The starting design is a 78-residue minibinder with this sequence: GSSSDDDDSWDARVDRAETERDRGTSRLAIRQLEKQVSPGDREGQATLARLKRLLARAEDATDPAEIRAIAQILFESI

Its target is a four-helix bundle protein from Bacillaceae: MVYKKEYVGDFRELKVYQKALTFQRSIYEVVKKFPDFERYNMVDQLHRAVSSIPANIAEGNGNYYFKQEFDRLNTALGSLAEIRSFFDMAFSEGYLTFREYENLEKDAKEILRLLIGMMRRIEQITG

The predicted pose of the binder on its target:
């Protein structure tokens, strides 16, 4: 059975979207001190992965089909996991301080929980 | 608390995954500490041995709060 939304709201009002934009700004700021040889490697990959999170949230929210929203949110989860892998690598290379790593991980966990909450709600509607 | 059916919930699965990530954080911290401590540094090697025992506890533990606390201790030791 294909389940449709009765209404599509403004994704800018979603808490997870707002936190994703703040998270993106945090990553943009922290990568400024990464060595220049990382510009087209780790920095570029982090930029692309973190931009994917709010983009997929917005795309999913704007879709009238719940299955498509679920798939978009799952893609955002994948991008978040990729970012957390880069946090580990950046920390291992000495590009992040302990406090920066801890703060970024805290922000990632908040976004993770919000994404899961939305996916759980979709399963309750469609299941 | 919740019923036993909630153990297979999304929240329970995320909790288990984050607990396993906390064990991984402990492993990452030990790898970083191993880079900092030279073989000839007797005090540092003794400290590292104690911290590795904390890692072993986290690997065997089932309580998420204990596992997270160990990860935090090890990470702060860097």
């Amino acid at each position: 059975m294909v389940y449709k939304k009765e209404y599509v709201g403004d994704f800018r009002e979603l808490k997870v979207y707002q936190k994703a934009l703040t998270f993106q700004r945090s990553i943009y700021e922290v990568v400024k001190k990464f060595p220049d040889f990382e510009r087209y490697n780790m920095v570029d990959q982090l930029h692309r992965a973190v931009s994917s999170i709010p983009a997929n949230i917005a795309e999913g929210n704007g879709n009238y089909y719940f299955k498509q929203e679920f798939d978009r949110l799952n893609t955002a989860l994948g991008s978040l996991a990729e970012i957390r892998s880069f946090f580990d690598m950046a920390f291992s290379e000495g590009y992040l301080t302990f406090r920066e790593y801890e703060n970024l991980e805290k922000d990632a966990k908040e976004i993770l929980r919000l994404l899961i909450g939305m996916m759980r709600r979709i399963e309750q509607i469609t299941g | 608390g919740s019923s036993s059916d909630d153990d297979d919930s999304w929240d329970a699965r995320v909790d288990r995954a984050e607990t396993e990530r906390d064990r991984g954080t402990s492993r990452l911290a030990i790898r970083q500490l191993e880079k900092q401590v030279s073989p000839g540094d007797r005090e540092g090697q003794a400290t590292l041995a104690r911290l590795k025992r904390l890692l072993a506890r986290a690997e065997d533990a089932t309580d998420p709060a204990e596992i997270r606390a160990i990860a935090q201790i090890l990470f702060e030791s860097i």

The binder rests its first and third helices on the target's helices. From helix 1, W10 lies against target F70, I116, R120 and E123, hydrogen-bonding to the last, and V14 meets target R113 and I116. Binder D11, D15 and E18 form salt bridges with target R120, R113 and R84 respectively, while binder R21 pairs with target D88 and E105. Further along, binder L28 touches target D88, and binder Q32 touches target F91 and S92. From helix 3, F75 sits against target F91, F98 and Y101.

All structures and changes in binding here are computed, not measured. Mutations are in the binder, and each variant is built on and compared with the reference, the best design so far.

Q: Categorise D15->L with F75->V: affinity-enhancing, affinity-reducing, or affinity-neutral.

A: Affinity-reducing, by prediction, with no reliable pose. Leucine cannot keep the salt bridge from D15 to target R113, and valine offers less surface than F75 to target F91, F98 and Y101. Either loss could be responsible.

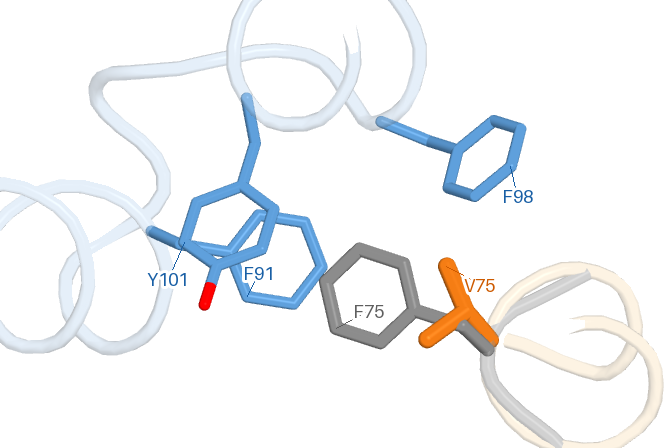
F75->V laid onto the earlier pose beside target F91, F98 and Y101, with the old side chain gray, the new one orange and target residues blue. Here and below, any dashes link polar atoms that lie close in one sampled model; the discussion ignores those that don't recur across predictions.

Q: I was wondering whether D22->E makes this a weaker binder.

A: Not weaker; it is predicted to be stronger, and becomes the reference. On helix 1, D22 only grazes target K109. A longer acid might reach that lysine more easily, but E22 makes no lasting contact in this model, and binder E76 leaves target F98. The contacts do not explain the gain.

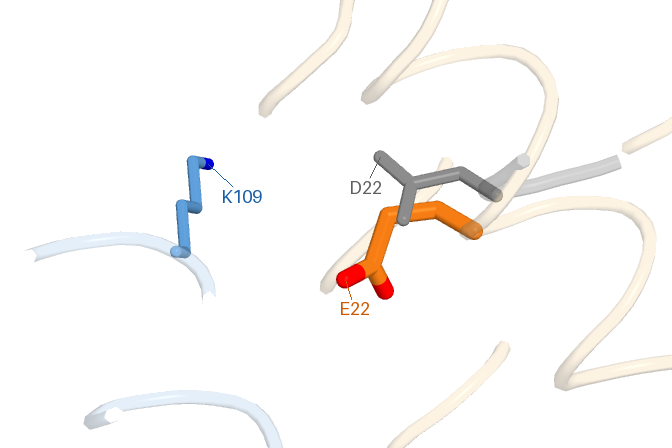
D22->E with target K109.

Q: Explain what T25->I does to binding.

A: It impairs predicted binding. T25, on helix 1, just brushes target Y101. Isoleucine trades the hydroxyl for more hydrocarbon, which could suit an aromatic neighbour, yet the variant finds no dependable pose, leaving the cause unclear.

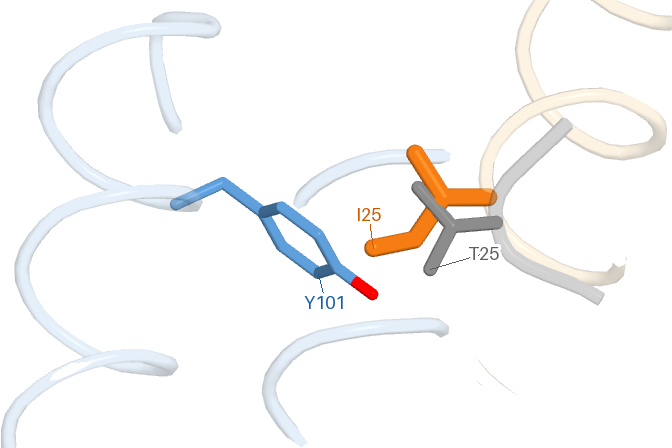
T25->I with target Y101.

Q: Does L28->E favour binding or disfavour it?

A: It disfavours modelled binding, and the pose becomes uncertain. In the reference, L28 of helix 1 lies against target D88, F91 and Y101. Glutamate would bring a negative charge next to an aspartate and two aromatic rings, probably a poor substitute for leucine's nonpolar fit.

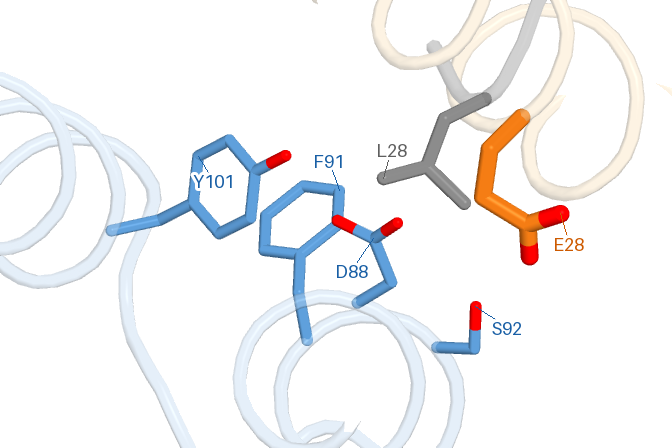
L28->E laid onto the earlier pose, with target D88, F91, S92 and Y101.

Q: I'd be much obliged if you could tell me whether W10->F with L28->K improves affinity.

A: No, predicted affinity drops sharply, and no trustworthy pose emerges. Phenylalanine is smaller than W10 and lacks the ring NH to hydrogen-bond with target E123. Lysine might pair with target D88, but would also put a charge beside target F91 and Y101. The two effects cannot be separated.

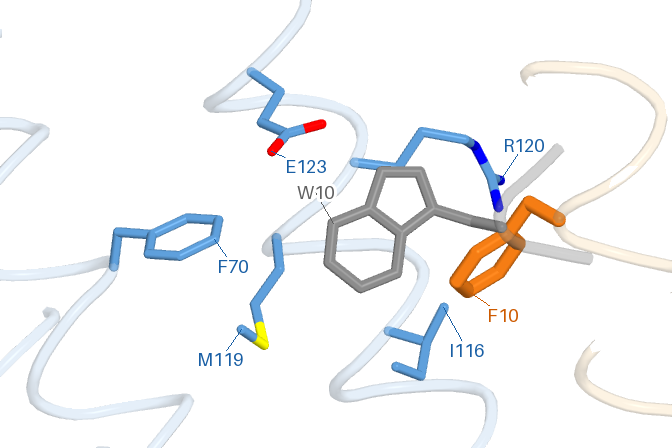
W10->F laid onto the earlier pose, with target F70, I116, M119, R120 and E123.

Q: How would you categorise Q72->S with F75->W?

A: As affinity-enhancing in the prediction, so both helix 3 mutations are kept. Q72 has only glancing contact with target F98 and E102, and serine has none that persists. W75 retains target F91, F98 and Y101 and adds E102. Binder Q32 and L33 also reach target F98, and Q32 hydrogen-bonds to the backbone of target F91. Broader coverage of the aromatic patch may help, though neither mutation is tested alone.

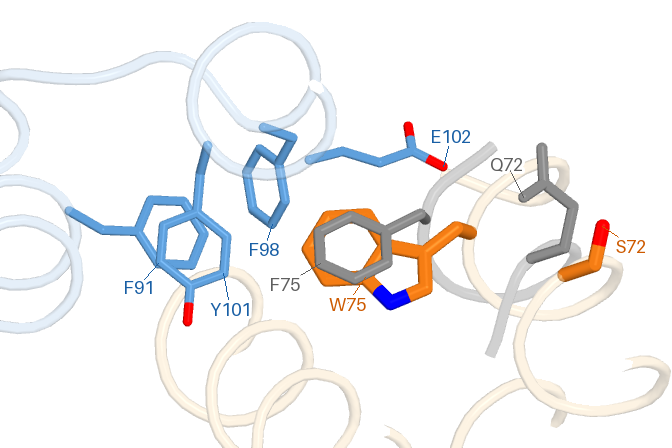
F75->W and Q72->S, the old binder laid onto the new pose, with target F91, F98, Y101 and E102.

Q: Might you tell me whether L28->V weakens binding?

A: Yes, the predicted binding is much weaker, with no settled pose. Valine is nonpolar too, but shorter and less suited to a helix. It may fail to reach target D88, F91 and Y101 as leucine does, suggesting that shape matters here as well as polarity.

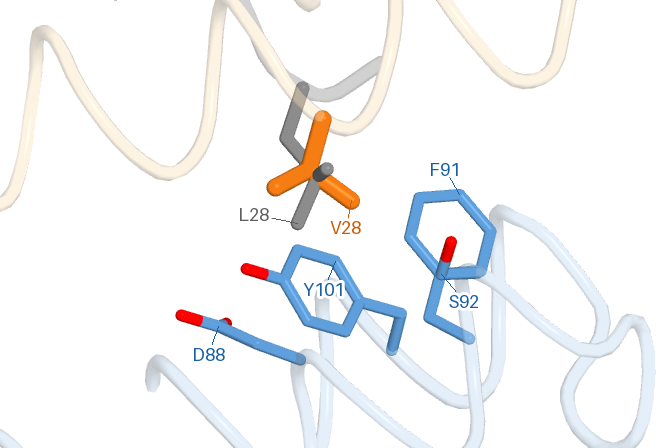
L28->V with target D88, F91, S92 and Y101.

Q: Explain what R21->Q with T25->Y does to binding.

A: The pair severely impairs computed binding, and the binder adopts a different pose. In the reference, R21 lies against the like-charged target R84 but forms a salt bridge with target E105, while T25 touches target Y101 and E105. In the variant, Q21 hydrogen-bonds to the backbone of target V16 and L114, and Y25 to target E69. Lost charge or added bulk could have displaced helix 1, and the new contacts apparently do not compensate.

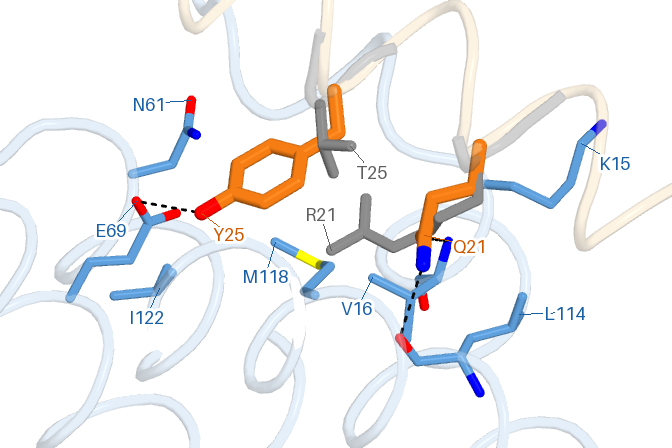
R21->Q and T25->Y, the old binder laid onto the new pose, with target residues including V16, E69, L114 and M118.

Q: Does P64->L with S72->M favour binding or disfavour it?

A: The pair favours predicted binding and is carried forward. Position 64 on helix 3 has no stable target contact as either residue. Unlike serine, the long, flexible M72 reaches target F98, R99 and E102. Binder R68 and E76 gain salt bridges to target E102 and R99 respectively, and binder A71 meets target F98. Meanwhile, binder Q32 and L33 lose target F98, and W75 loses target Y101. Methionine is the more visible contributor, but replacing proline could also steady the helix.

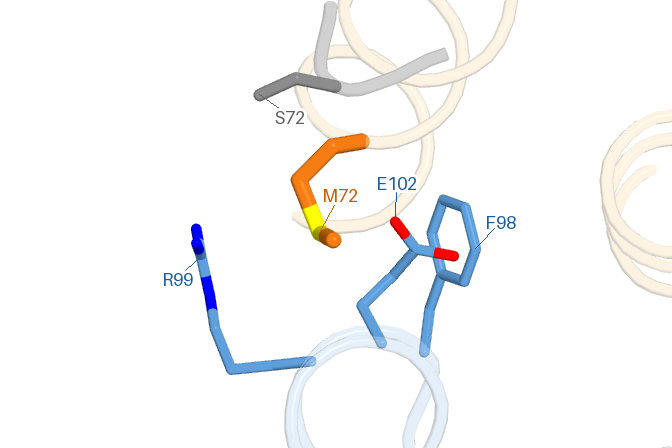
S72->M, the old binder laid onto the new pose, with target F98, R99 and E102.

Q: Could you tell me whether T25->I improves affinity in this reference?

A: No, predicted affinity is about steady, and the mutation is not kept. T25 touches target Y101, and isoleucine adds target E105 without evident benefit. The same mutation hurt earlier, so its effect seems to depend on the surrounding design.

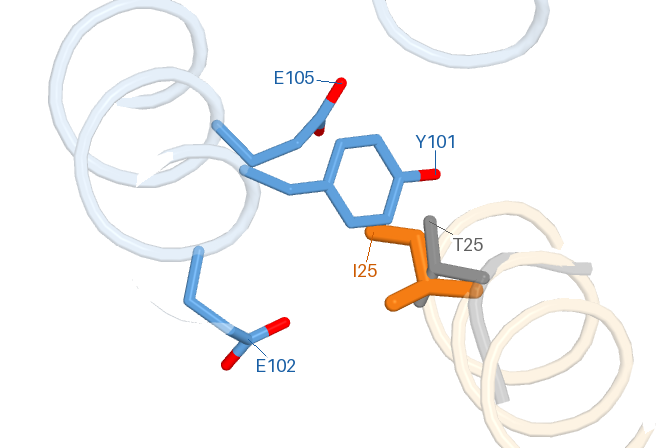
T25->I with target Y101, E102 and E105.

Q: Categorise L28->H by its effect on affinity.

A: Strongly affinity-reducing, as modelled. Histidine keeps target F91 and picks up S92, but loses target D88 and Y101. Its flat, polar ring presumably fits less well than leucine's branched hydrocarbon.

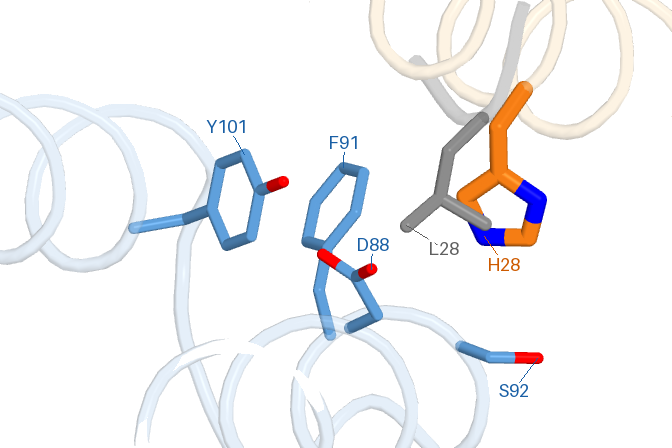
L28->H with target D88, F91, S92 and Y101.

Q: I was wondering whether W75->F makes the binder weaker.

A: It is expected to bind more strongly, in fact, and becomes the reference. W75 lies against target F91, T97 and F98, and phenylalanine keeps the two aromatic partners. Binder W10 picks up target F70, while binder A71 loses target F98. The smaller ring may seat better now that M72 is nearby, and the earlier gain need not have come from tryptophan.

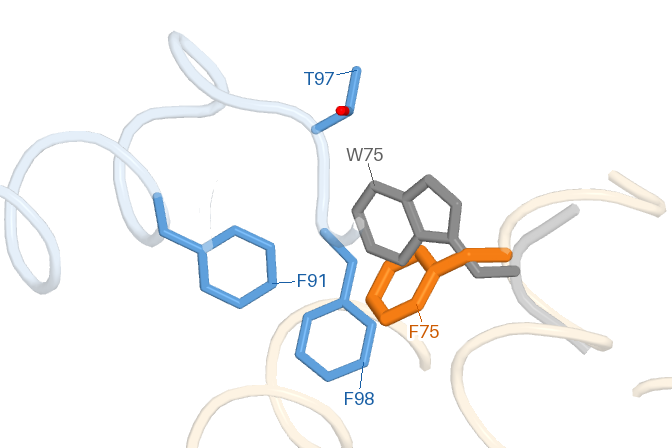
W75->F with target F91, T97 and F98.

Q: Explain what W10->N with M72->Y does to binding.

A: It greatly impairs predicted binding. W10 spans target F70, I116, M119, R120 and E123, whereas the small, polar asparagine touches only R120. Y72 keeps target F98 and R99, hydrogen-bonding to the latter, but loses target E102. Removing tryptophan's broad surface looks the likelier cause, although the pair cannot establish that.

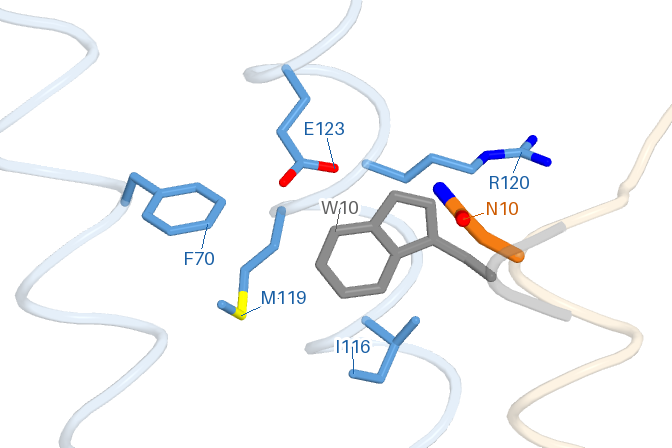
W10->N with target F70, I116, M119, R120 and E123.

Q: Does E18->I favour binding or disfavour it?

A: It heavily disfavours binding in the model. E18, on helix 1, forms a salt bridge with target R84 and rests against target L112. Isoleucine holds neither, and binder W10 loses target M119. This site probably needs glutamate's charge and reach.

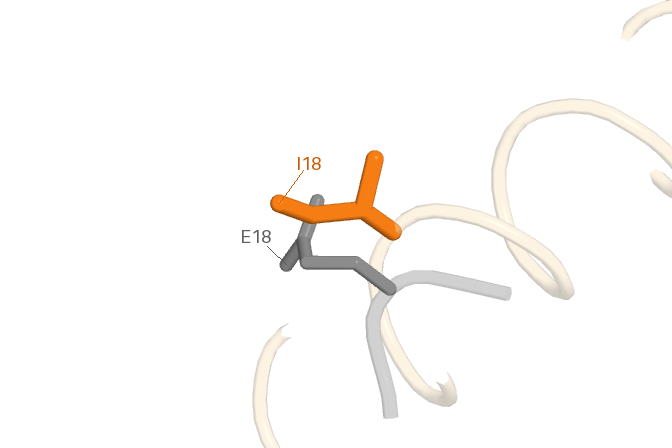
E18->I, the old binder laid onto the new pose, with no target residue near enough to draw.

Q: I'd be obliged to know whether M72->F with F75->I improves affinity.

A: No, computed affinity falls steeply. F72 keeps target F98 and R99 but gives up E102, and I75 loses the hold that phenylalanine has on target F91 and F98. As with the earlier valine, a branched aliphatic at 75 may be too short, though both come with a second mutation.

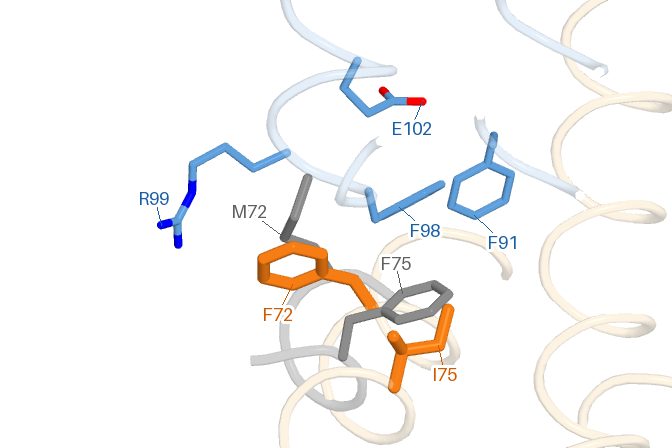
M72->F and F75->I with target F91, F98, R99 and E102.

Q: Categorise V14->F with T25->R: enhancing, reducing, or neutral.

A: Roughly affinity-neutral, by prediction, so the reference stays. On helix 1, F14 extends valine's contact with target I116 to K109, L112 and R113, and binder D11 gains a salt bridge to target R113. R25 pairs with target E105, but approaches the positive target R84 and gives up threonine's contact with target F98 and hydrogen bond to target Y101. Binder W10 loses target F70, M119 and its hydrogen bond to E123. Gains and losses plausibly cancel.

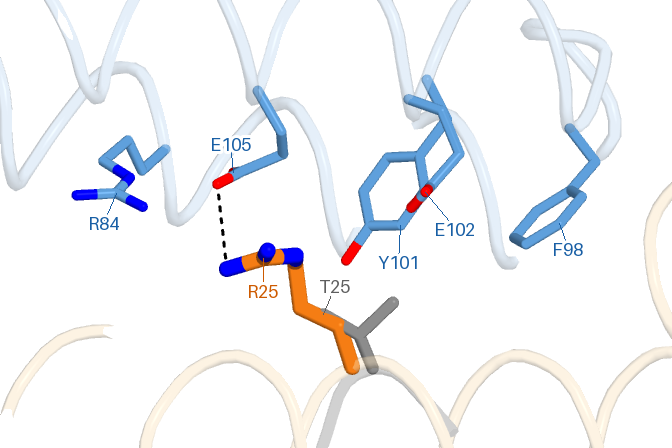
T25->R with target R84, F98, Y101, E102 and E105.

The best design carries D22->E, P64->L and Q72->M, with phenylalanine restored at 75. It has a confidently modelled interface and is predicted to bind far better than the start. Its sequence is: GSSSDDDDSWDARVDRAETERERGTSRLAIRQLEKQVSPGDREGQATLARLKRLLARAEDATDLAEIRAIAMILFESI

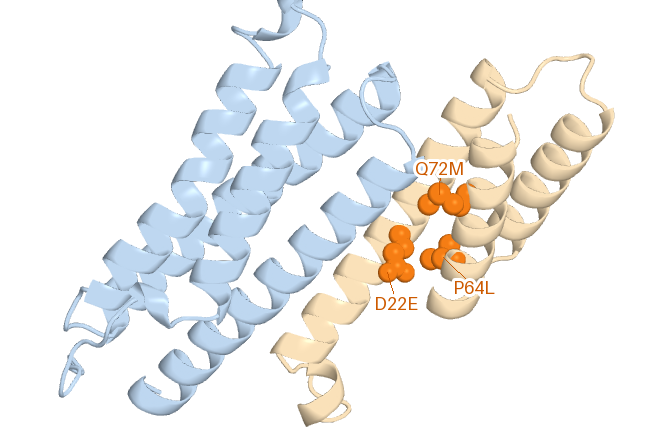
The final complex, with the target pale blue, the binder pale orange and side chains that differ from the start as orange spheres.

The predictions favour nonpolar anchors at both ends of the interface with matched charges between. At one end, binder W10 spreads a large ring over target F70, I116 and M119 and hydrogen-bonds to target E123. At the other, target F91 and F98 suit leucine at binder position 28, an aromatic at 75 (phenylalanine in the final setting) and a flexible methionine at 72. In between, binder acids at 11, 15, 18 and, in the final model, 22 meet target R120, R113, R84 and K109 respectively, while binder R21 pairs with target D88 and E105. Binder R68 and E76 add bridges to target E102 and R99.

The predictions argue most directly against a charged, polar or shorter residue at binder position 28 and against replacing the acid at 18 with a hydrophobe. Paired mutations also caution against shrinking W10, removing the ring at 75, or neutralising D15 or R21. Larger side chains at 14 and 25 can add contacts, but bring no predicted gain in the variants tried.